# Reading an antibody interface on an archaeal SCP2 domain

The target was an SCP2 sterol-binding domain-containing protein from a Candidatus Helarchaeota archaeon, possibly just one domain of the full protein.

Target sequence: MDEIKGLVDRIYTDSNLKAEVASWIDKYDGKIIEFQIGESSISVILTKERWKLIEDSYPSPDVTFISSKEVFTDLIKGSLKISQGLKGEKLQVYGNFHDLKEFFEIIKKGR

The site was a patch of strands and their adjoining loops. Target I32, I45 and Y58 offered nonpolar surface, with charged residues such as D29, R50, K52, E55 and D62 around them. All the structures and outcomes described here came from models, and none was checked by experiment.

The binder was an antibody Fv, numbered here sequentially along each chain.

Starting design: VH: QVQLVQSGAEVKKPGSSVKVSCKASGGSFSSRFNVVSWVRQAPGQGLEWMGGIRPSDGSANYAQKFQGRVTITADESTSTAYMELSSLRSEDTAVYYCARQDLMIGADVWGQGTTVTVSS VL: DIQMTQSPSSVSTSVGDRVTITCRASQDIRIWVAWYQQKPGKAPKLLIYDAKTLQSGVPSRFSGSGSGTDFTLTISTLQPEDFATYYCQQDNKRVYTFGGGTKVDIK

Predicted complex (target, then binder):
Amino acid sequence: MDEIKGLVDRIYTDSNLKAEVASWIDKYDGKIIEFQIGESSISVILTKERWKLIEDSYPSPDVTFISSKEVFTDLIKGSLKISQGLKGEKLQVYGNFHDLKEFFEIIKKGR
Amino acid sequence: QVQLVQSGAEVKKPGSSVKVSCKASGGSFSSRFNVVSWVRQAPGQGLEWMGGIRPSDGSANYAQKFQGRVTITADESTSTAYMELSSLRSEDTAVYYCARQDLMIGADVWGQGTTVTVSS
Amino acid sequence: DIQMTQSPSSVSTSVGDRVTITCRASQDIRIWVAWYQQKPGKAPKLLIYDAKTLQSGVPSRFSGSGSGTDFTLTISTLQPEDFATYYCQQDNKRVYTFGGGTKVDIK
């Protein structure tokens, strides 16, 4: 999904956001974010140096988002707030609190 | 650096099973970015991906052709992965490789290969 | 499973020649292709990943290109040690399928 690619590319182009991702990754090899779009999955792998997007699932992601393509597009463009998506049952999210908090802040800043 | 050392050659009869081991030396499979892939190559033929396992959590997946005949497992405590192929046929005669499939790079480390010969 | 189709299946060539090998994916795999070299009796060796990124220690005469479904491995000036079989592999899906291989032989 090109919107997800665009967001992650902006994050790694911005030295401050890239540094925030590196801090979030801390001592780990990276973070794995899954986007479930209908019956399809996209996995985004974030490392301190670079990112990769594959059009498949990967076991035990750190964060999982479940929604429609349209909702993800609106979230990434900023026309739909994450809180609005959750409240309206348009978006389901899974992950531990620290990973969710870190990634939500990065999304907000990368918009 | 990390080396993958495989178990020795095997001669098997049709209908039997074979289990090949792959041990990491000089490192481990602790990164969740690492999958141990099993790849075979019949005489004079190309490379064929069979399946793989992420040793950190035991998640395995298989190529459709091998689904139901191959079982891939791992033992984190010994840094060893295993591939078991059942109901062997003569066309299963091949060299079987393990490889470290890194999520961000590809298969960057390979075992030496294990020759399995299936004959009556 | 994604199919990877390599062409040609073999090529007869000489030291100093430019060699071009292609790989076509059955669906869009973006840039997620790797290239391997294999010599008889040896395990494959990773040459290129992410379509164009050279693995450490790989000579610069090897280059890769492409995106989407069509990918190319190029050897700009073939050396004697480059006679081998070359394979592409996709990693956009976790069933990491290989192409059928291209044998590069001495003419």

Heavy-chain CDR-H1 lay against target D29, G30 and I32, CDR-H2 against Y58 to S60, and CDR-H3 across I45 and R50 to K52. The light chain mainly followed the target from R50 to P59. Each replacement was made in the working design, meaning the best so far, and compared with it.

## Light-chain D28→Y

Light-chain D28, in CDR-L1, only grazed target E55. Tyrosine here was predicted to be neutral, and the working design stayed as it was. The ring made no more of E55 than the aspartate had, so the position was probably too peripheral for this change of charge and size to matter.

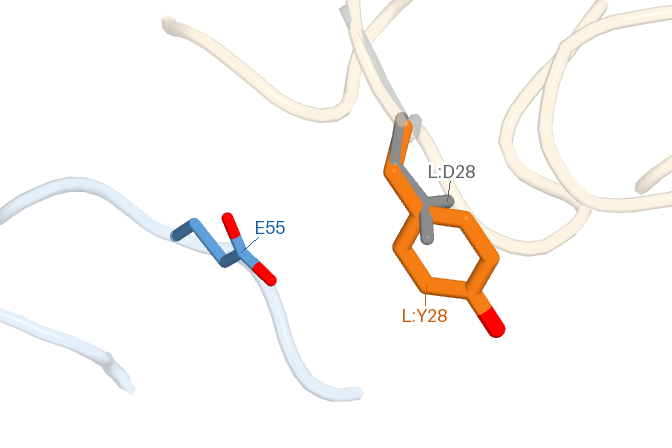
Light-chain D28→Y beside target E55, with the old side chain in gray, the new one in orange and the target in blue. Here and below, any dashes link polar atoms that lie close in one sampled model; a bond that most other predictions lack is treated as absent in the text.

## Light-chain R94→H

Light-chain R94, in CDR-L3, lay along target D56, S57, Y58 and P59, hydrogen bonding to D56 through its own backbone and to the backbone of S57. Histidine was predicted to be severely damaging and was not kept. The modelled complex was too uncertain to assign new contacts. A short, mostly neutral ring may have been unable to follow this loop as arginine did.

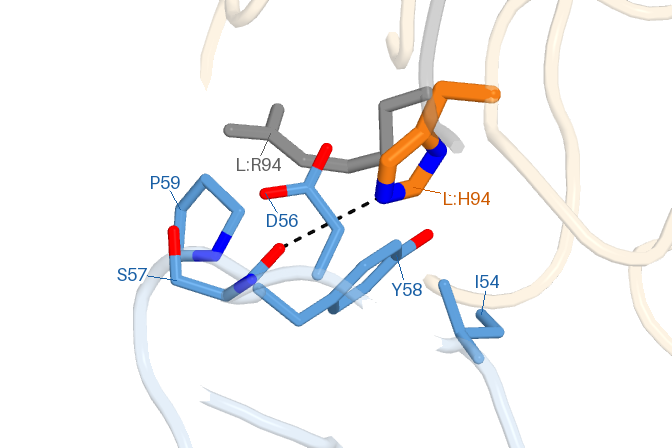
Light-chain R94→H with target I54 and D56 to P59.

## Heavy-chain L103→Y

Heavy-chain L103, in CDR-H3, rested against target I45 and Y58, and its backbone hydrogen bonded to K52. With tyrosine, the design was far inferior by the score and was set aside.

The ring kept those partners, and light-chain R94 gained a hydrogen bond to target S57. However, heavy-chain S31 lost its bond to target D29, heavy-chain R32 its bond to the S60 backbone, and heavy-chain M104 its contact with T47. The extra bulk probably disturbed the seating of the heavy chain.

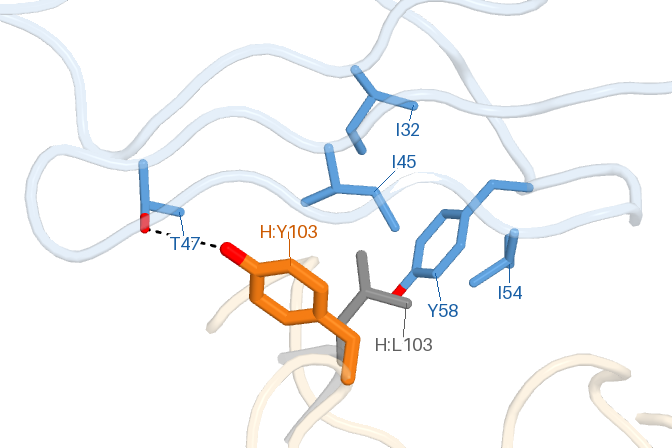
Heavy-chain L103→Y among target I32, I45, T47, I54 and Y58.

## Heavy-chain M104→Y

Heavy-chain M104, also in CDR-H3, nestled among target I45, T47, R50, W51 and K52, with a backbone hydrogen bond to R50. Tyrosine was predicted to diminish binding sharply, so methionine stayed.

The tyrosine added a hydrogen bond to the target I45 backbone but no longer reached W51. Heavy-chain S31 and R32 lost their bonds to target D29 and S60, and light-chain R30 its salt bridge to E55. The new bond apparently could not pay for forcing a rigid ring into a space that suited a flexible chain.

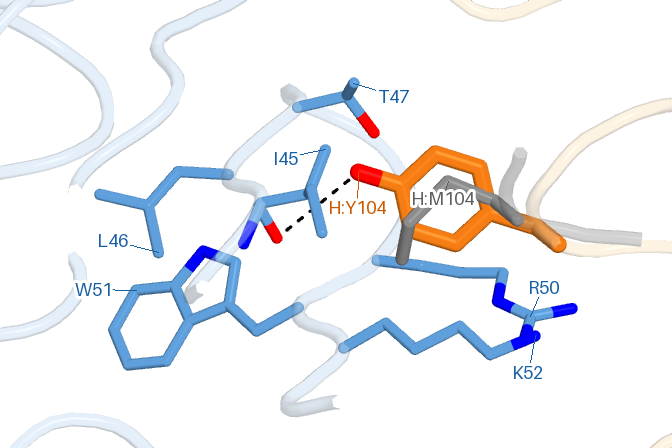
Heavy-chain M104→Y with target I45, T47 and R50 to K52.

## Heavy-chain M104→D

The same methionine, lying between target I45 and the basic R50 and K52, was next replaced with aspartate. This was predicted to be strongly deleterious and was dropped. No reliable binding geometry emerged. Despite the positive charges nearby, the methionine's job seems to have been nonpolar packing, which a short carboxylate, costly to strip of water, could not supply.

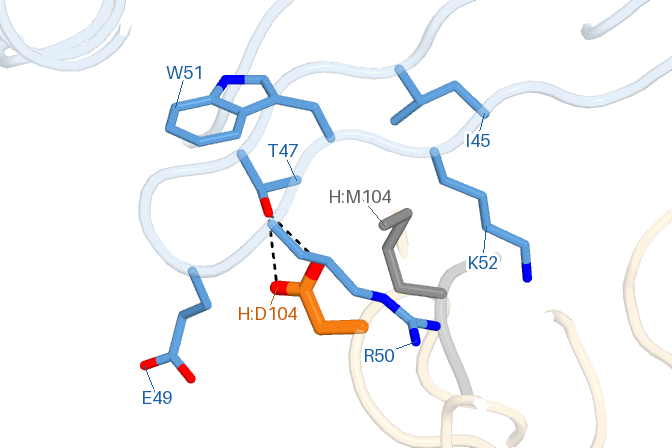
Heavy-chain M104→D with target I45, T47 and E49 to K52.

## Light-chain Y49→N

Light-chain Y49, a framework residue, brushed target R50. Asparagine was predicted to be tolerated, with no clear gain, and was not adopted. It too only skimmed R50, suggesting that the ring contributed little. Elsewhere, light-chain R94 gained a hydrogen bond to target S57 and light-chain R30 lost its salt bridge to E55.

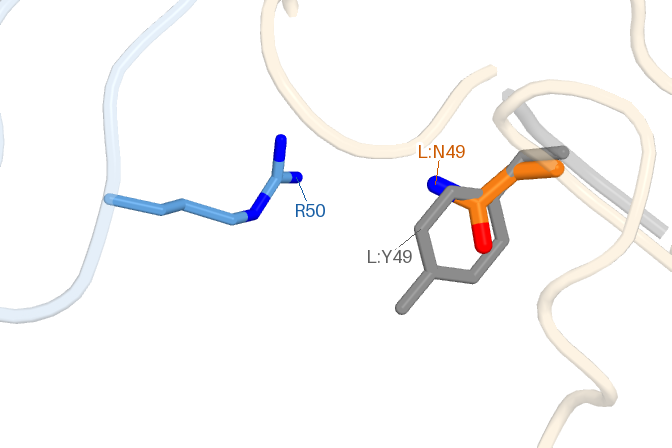
Light-chain Y49→N near target R50.

## Light-chain R30→Y

Light-chain R30, in CDR-L1, formed salt bridges with target D2 and E55. Replacing it with tyrosine was predicted to boost binding, and this became the working design.

The ring settled against target K5, on a helix beside the strands. Light-chain W32 gained contact with target W51, heavy-chain L103 with I54, and light-chain D50 a salt bridge to K52, while heavy-chain S59 eased away from P59. Exposed salt bridges often yield little because water competes for the charges. An aromatic face against a lysine's hydrocarbon stem, with closer packing nearby, may have been worth more.

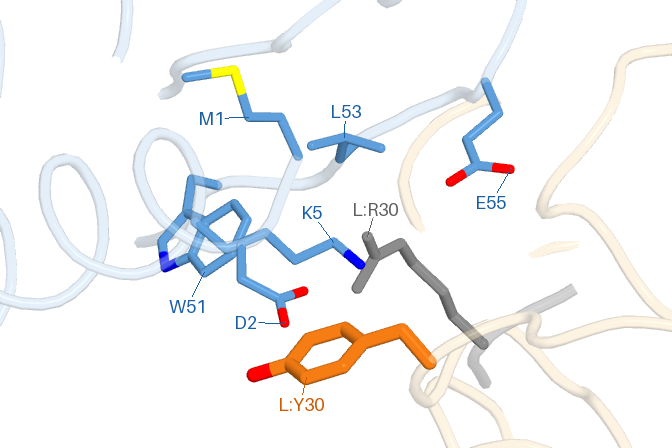
Light-chain R30→Y with target D2, K5, W51, L53 and E55.

## Heavy-chain M104→F

With light-chain Y30 in place, heavy-chain M104 still contacted target I45, T47 and R50 to K52. The phenylalanine design was inferior by the score and was not retained.

The ring touched the same residues, but the backbone hydrogen bond to target R50 disappeared, as did the salt bridge from light-chain D50 to R50. Heavy-chain R32 gained a salt bridge to target D29 and lost its bond to S60. Together with tyrosine and aspartate, this suggested that the position needed flexibility as well as nonpolar character.

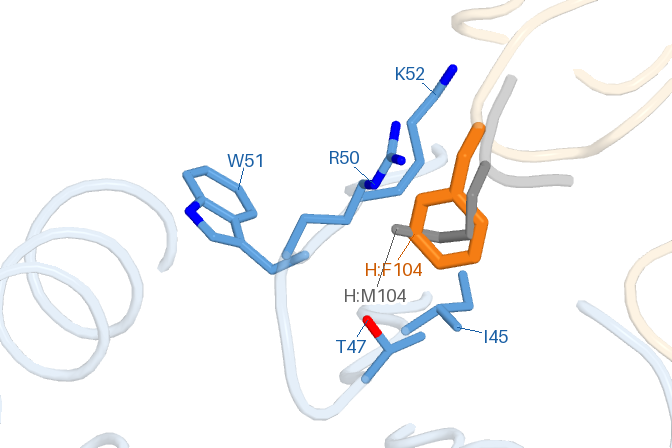
Heavy-chain M104→F among target I45, T47 and R50 to K52.

## Heavy-chain R32→K

Heavy-chain R32, in CDR-H1, leaned on target I32, formed a salt bridge with D62 and hydrogen bonded to the backbones of G30 and S60. Its own backbone bonded to target Y58. Lysine was predicted to be damaging, and arginine remained.

Lysine preserved the contacts with target I32, D62 and Y58 but missed the G30 and S60 backbones, and some added packing elsewhere in the heavy chain did not compensate. Charge alone was apparently insufficient: arginine's broad guanidinium can donate hydrogen bonds over a wider span than lysine's amine.

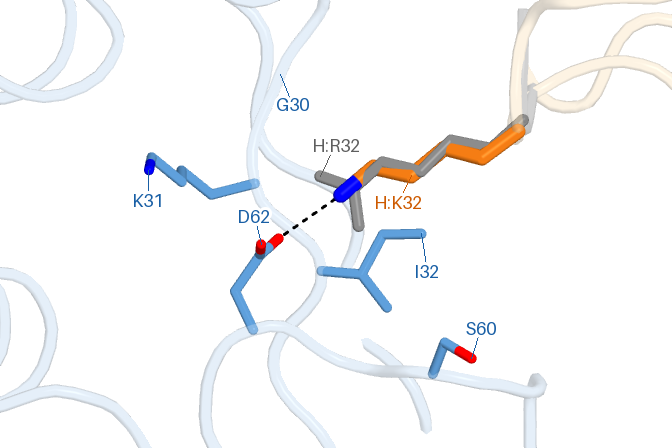
Heavy-chain R32→K with target G30 to I32, S60 and D62.

## Heavy-chain S59→G

Heavy-chain S59, in CDR-H2, made only glancing contact with target P59 in the working design. Glycine was predicted to diminish binding and was not carried forward. It had no persistent contact with the target. So faint a lost contact hardly explains the result, though glycine may have loosened the local backbone.

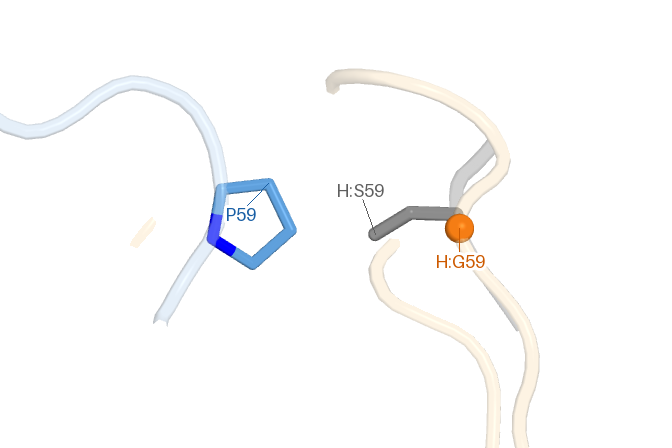
Heavy-chain S59→G beside target P59.

## Light-chain N92→D

Light-chain N92, in CDR-L3, lay against target E55 and hydrogen bonded to it, including backbone to backbone. The design with aspartate was far inferior by the score and was discarded.

The aspartate lost E55 and merely grazed target K52 and L53. Light-chain Y30 left target K5, and light-chain W32 lost its packing against L53. Although nearly identical in shape to asparagine, aspartate trades a hydrogen bond donor for a negative charge, which the glutamate probably repelled.

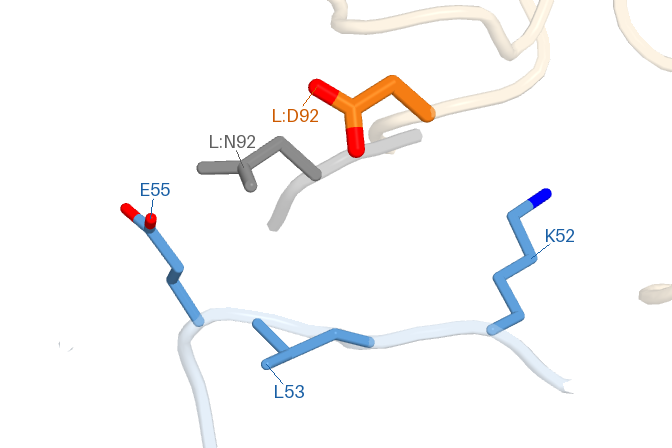
Light-chain N92→D with target K52, L53 and E55.

## Light-chain D50→T

Light-chain D50, in CDR-L2, formed salt bridges with target R50 and K52. Threonine was predicted to be neutral, leaving the working design unchanged.

It made no lasting target contact. The backbone hydrogen bonds from heavy-chain L103 and M104 to target K52 and R50 also went, while the backbone of light-chain D91 gained one to K52. The salt bridges apparently gave little net benefit, perhaps because they barely repaid the cost of shedding water.

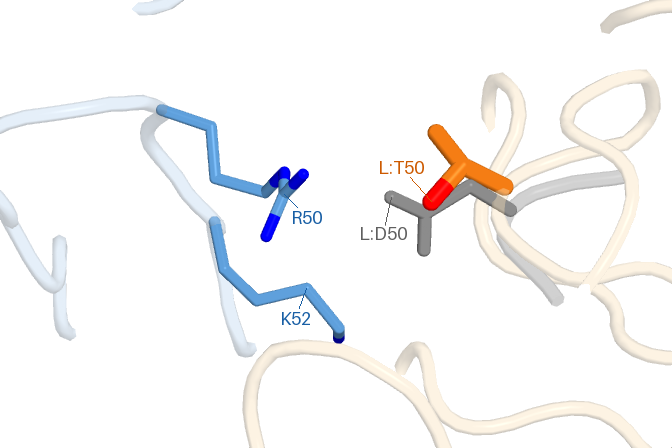
Light-chain D50→T with target R50 and K52.

## Light-chain D91→Q

Light-chain D91, in CDR-L3, formed a salt bridge with target K52. Glutamine was predicted to be tolerated but no better, so aspartate stayed.

The amide hydrogen bonded to K52, suggesting that a neutral polar partner sufficed. Several contacts gained with light-chain Y30 faded, including its own with target K5, so that contact alone may not explain the tyrosine's earlier benefit.

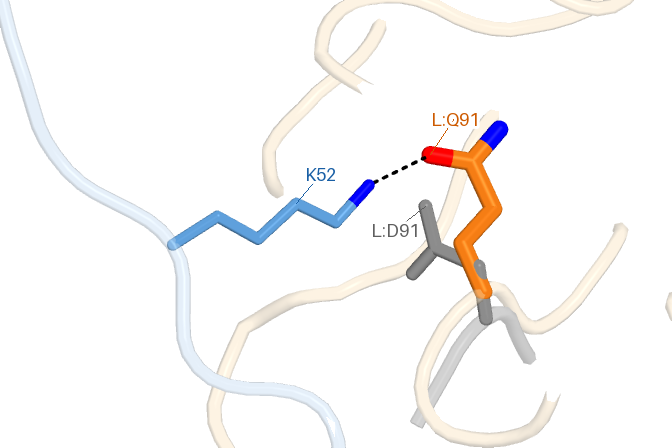
Light-chain D91→Q beside target K52.

## Heavy-chain L103→F

Heavy-chain L103 now touched target I54 as well as I45 and Y58, and kept its backbone bond to K52. Phenylalanine was predicted to be highly deleterious and was not taken up.

The ring retained all of these and added packing against target K52. However, light-chain N92 lost its packing against target E55 and bonded to that residue's backbone instead of its side chain, while light-chain D50 lost K52. Since both aromatics fared poorly here, ring bulk was a likelier cause than tyrosine's hydroxyl.

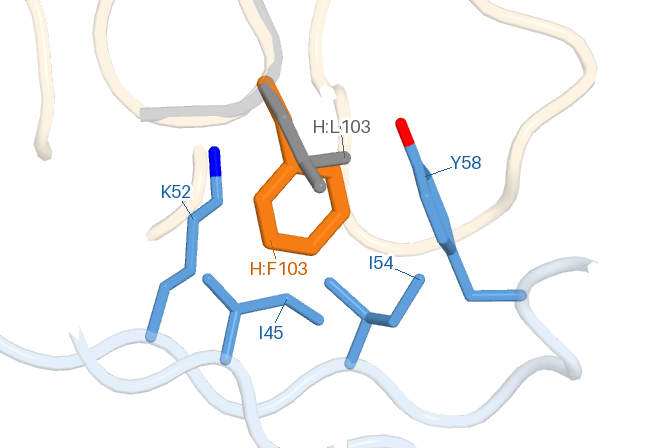
Heavy-chain L103→F among target I45, K52, I54 and Y58.

## Light-chain W32→H

Light-chain W32, in CDR-L1, covered target W51, K52 and L53 and hydrogen bonded to the L53 backbone. Histidine was predicted to diminish binding greatly, and tryptophan was kept.

Histidine preserved the hydrogen bond but packed only against target K52. Heavy-chain L103 also lost target I54, and light-chain N92 a hydrogen bond to E55. The indole's broad surface was probably what the smaller ring could not replace.

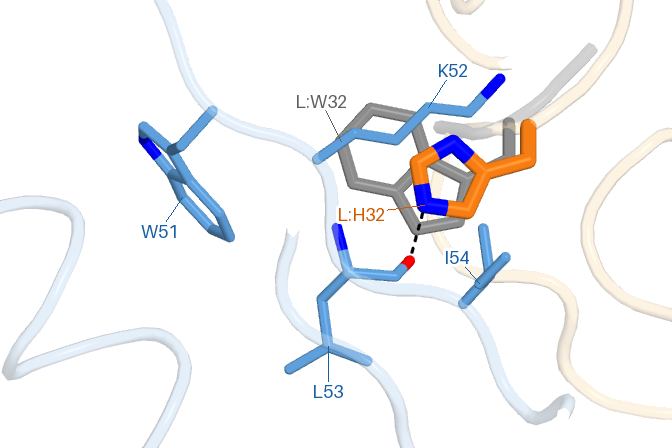
Light-chain W32→H with target W51 to I54.

## Light-chain D91→Y

Light-chain D91, the salt bridge partner of target K52, was next replaced with tyrosine. This was predicted to be very damaging, and the working design stood.

Only the tyrosine's backbone bonded to K52. Heavy-chain R54 and M104 lost hydrogen bonds involving target P59 and R50, and light-chain Y30 lost K5. Because glutamine had been tolerated, the likely problem was a bulky ring shifting the interface, more than the missing charge.

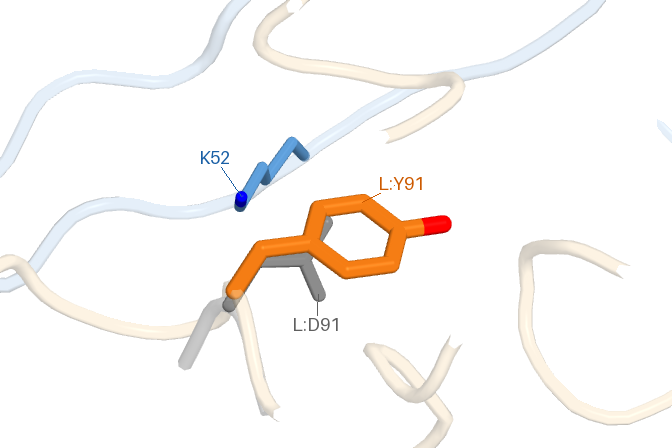
Light-chain D91→Y near target K52, with the old binder laid onto the new pose.

## Heavy-chain V35→N

Heavy-chain V35, in CDR-H1, only just reached target Y58. Asparagine was predicted to be advantageous and entered the working design.

Its amide hydrogen bonded to Y58, probably giving the tyrosine's hydroxyl a partner that valine could not provide. This seemed to outweigh the loss of contact between heavy-chain L103 and target I54 and of the salt bridge between light-chain D50 and target K52.

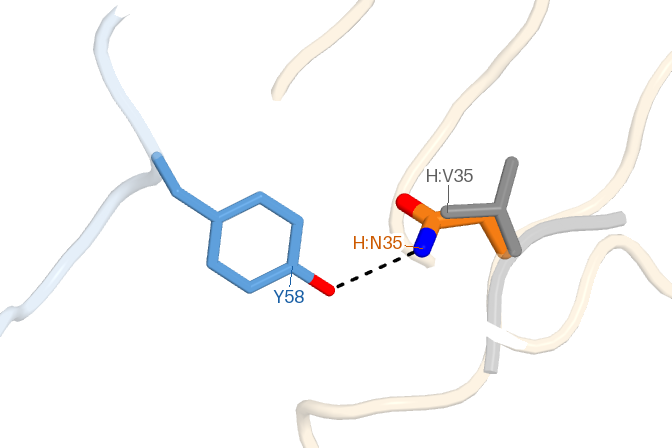
Heavy-chain V35→N beside target Y58.

## The resulting antibody

The best design carried light-chain R30→Y and heavy-chain V35→N. It was far superior to the start by the score, and its interface was modelled with confidence. In that model, light-chain Y30 lay against target W51 as well as K5.

Final design: VH: QVQLVQSGAEVKKPGSSVKVSCKASGGSFSSRFNNVSWVRQAPGQGLEWMGGIRPSDGSANYAQKFQGRVTITADESTSTAYMELSSLRSEDTAVYYCARQDLMIGADVWGQGTTVTVSS VL: DIQMTQSPSSVSTSVGDRVTITCRASQDIYIWVAWYQQKPGKAPKLLIYDAKTLQSGVPSRFSGSGSGTDFTLTISTLQPEDFATYYCQQDNKRVYTFGGGTKVDIK

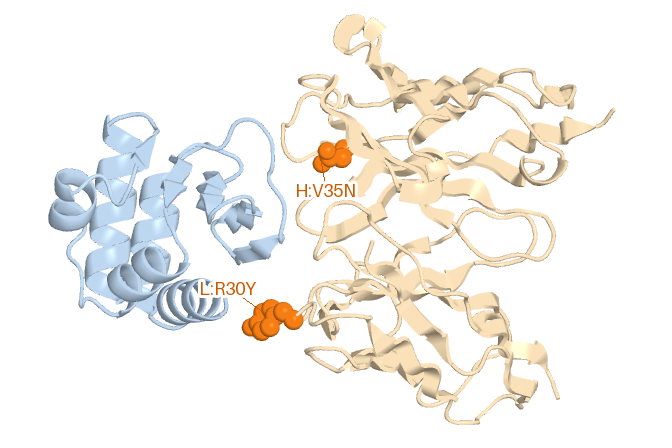
The whole final complex, with the target in pale blue, the binder in pale orange and the side chains that differ from the start as orange spheres.

## What this target wants from a binder

Around target I45, the predictions favored nonpolar, nonaromatic side chains: leucine at heavy-chain 103 and methionine at 104. Beside target K5 and W51 to L53 they favored broad aromatic faces, with tyrosine at light-chain 30 and tryptophan at 32.

The preferred polar groups matched specific partners. These were arginine at heavy-chain 32 for the target G30 and S60 backbones, arginine at light-chain 94 along the D56 loop, and asparagine at heavy-chain 35 and light-chain 92 for target Y58 and E55. Light-chain 91 accepted aspartate or glutamine opposite target K52, while light-chain 28, 49 and 50 each tolerated the replacement tried.

The predictions argued against rings at heavy-chain 103 and 104 or light-chain 91, negative charge at heavy-chain 104 or light-chain 92, histidine at light-chain 32 or 94, lysine at heavy-chain 32 and glycine at heavy-chain 59. Overall, they favored close shape fit and well-placed hydrogen bonds over keeping every salt bridge.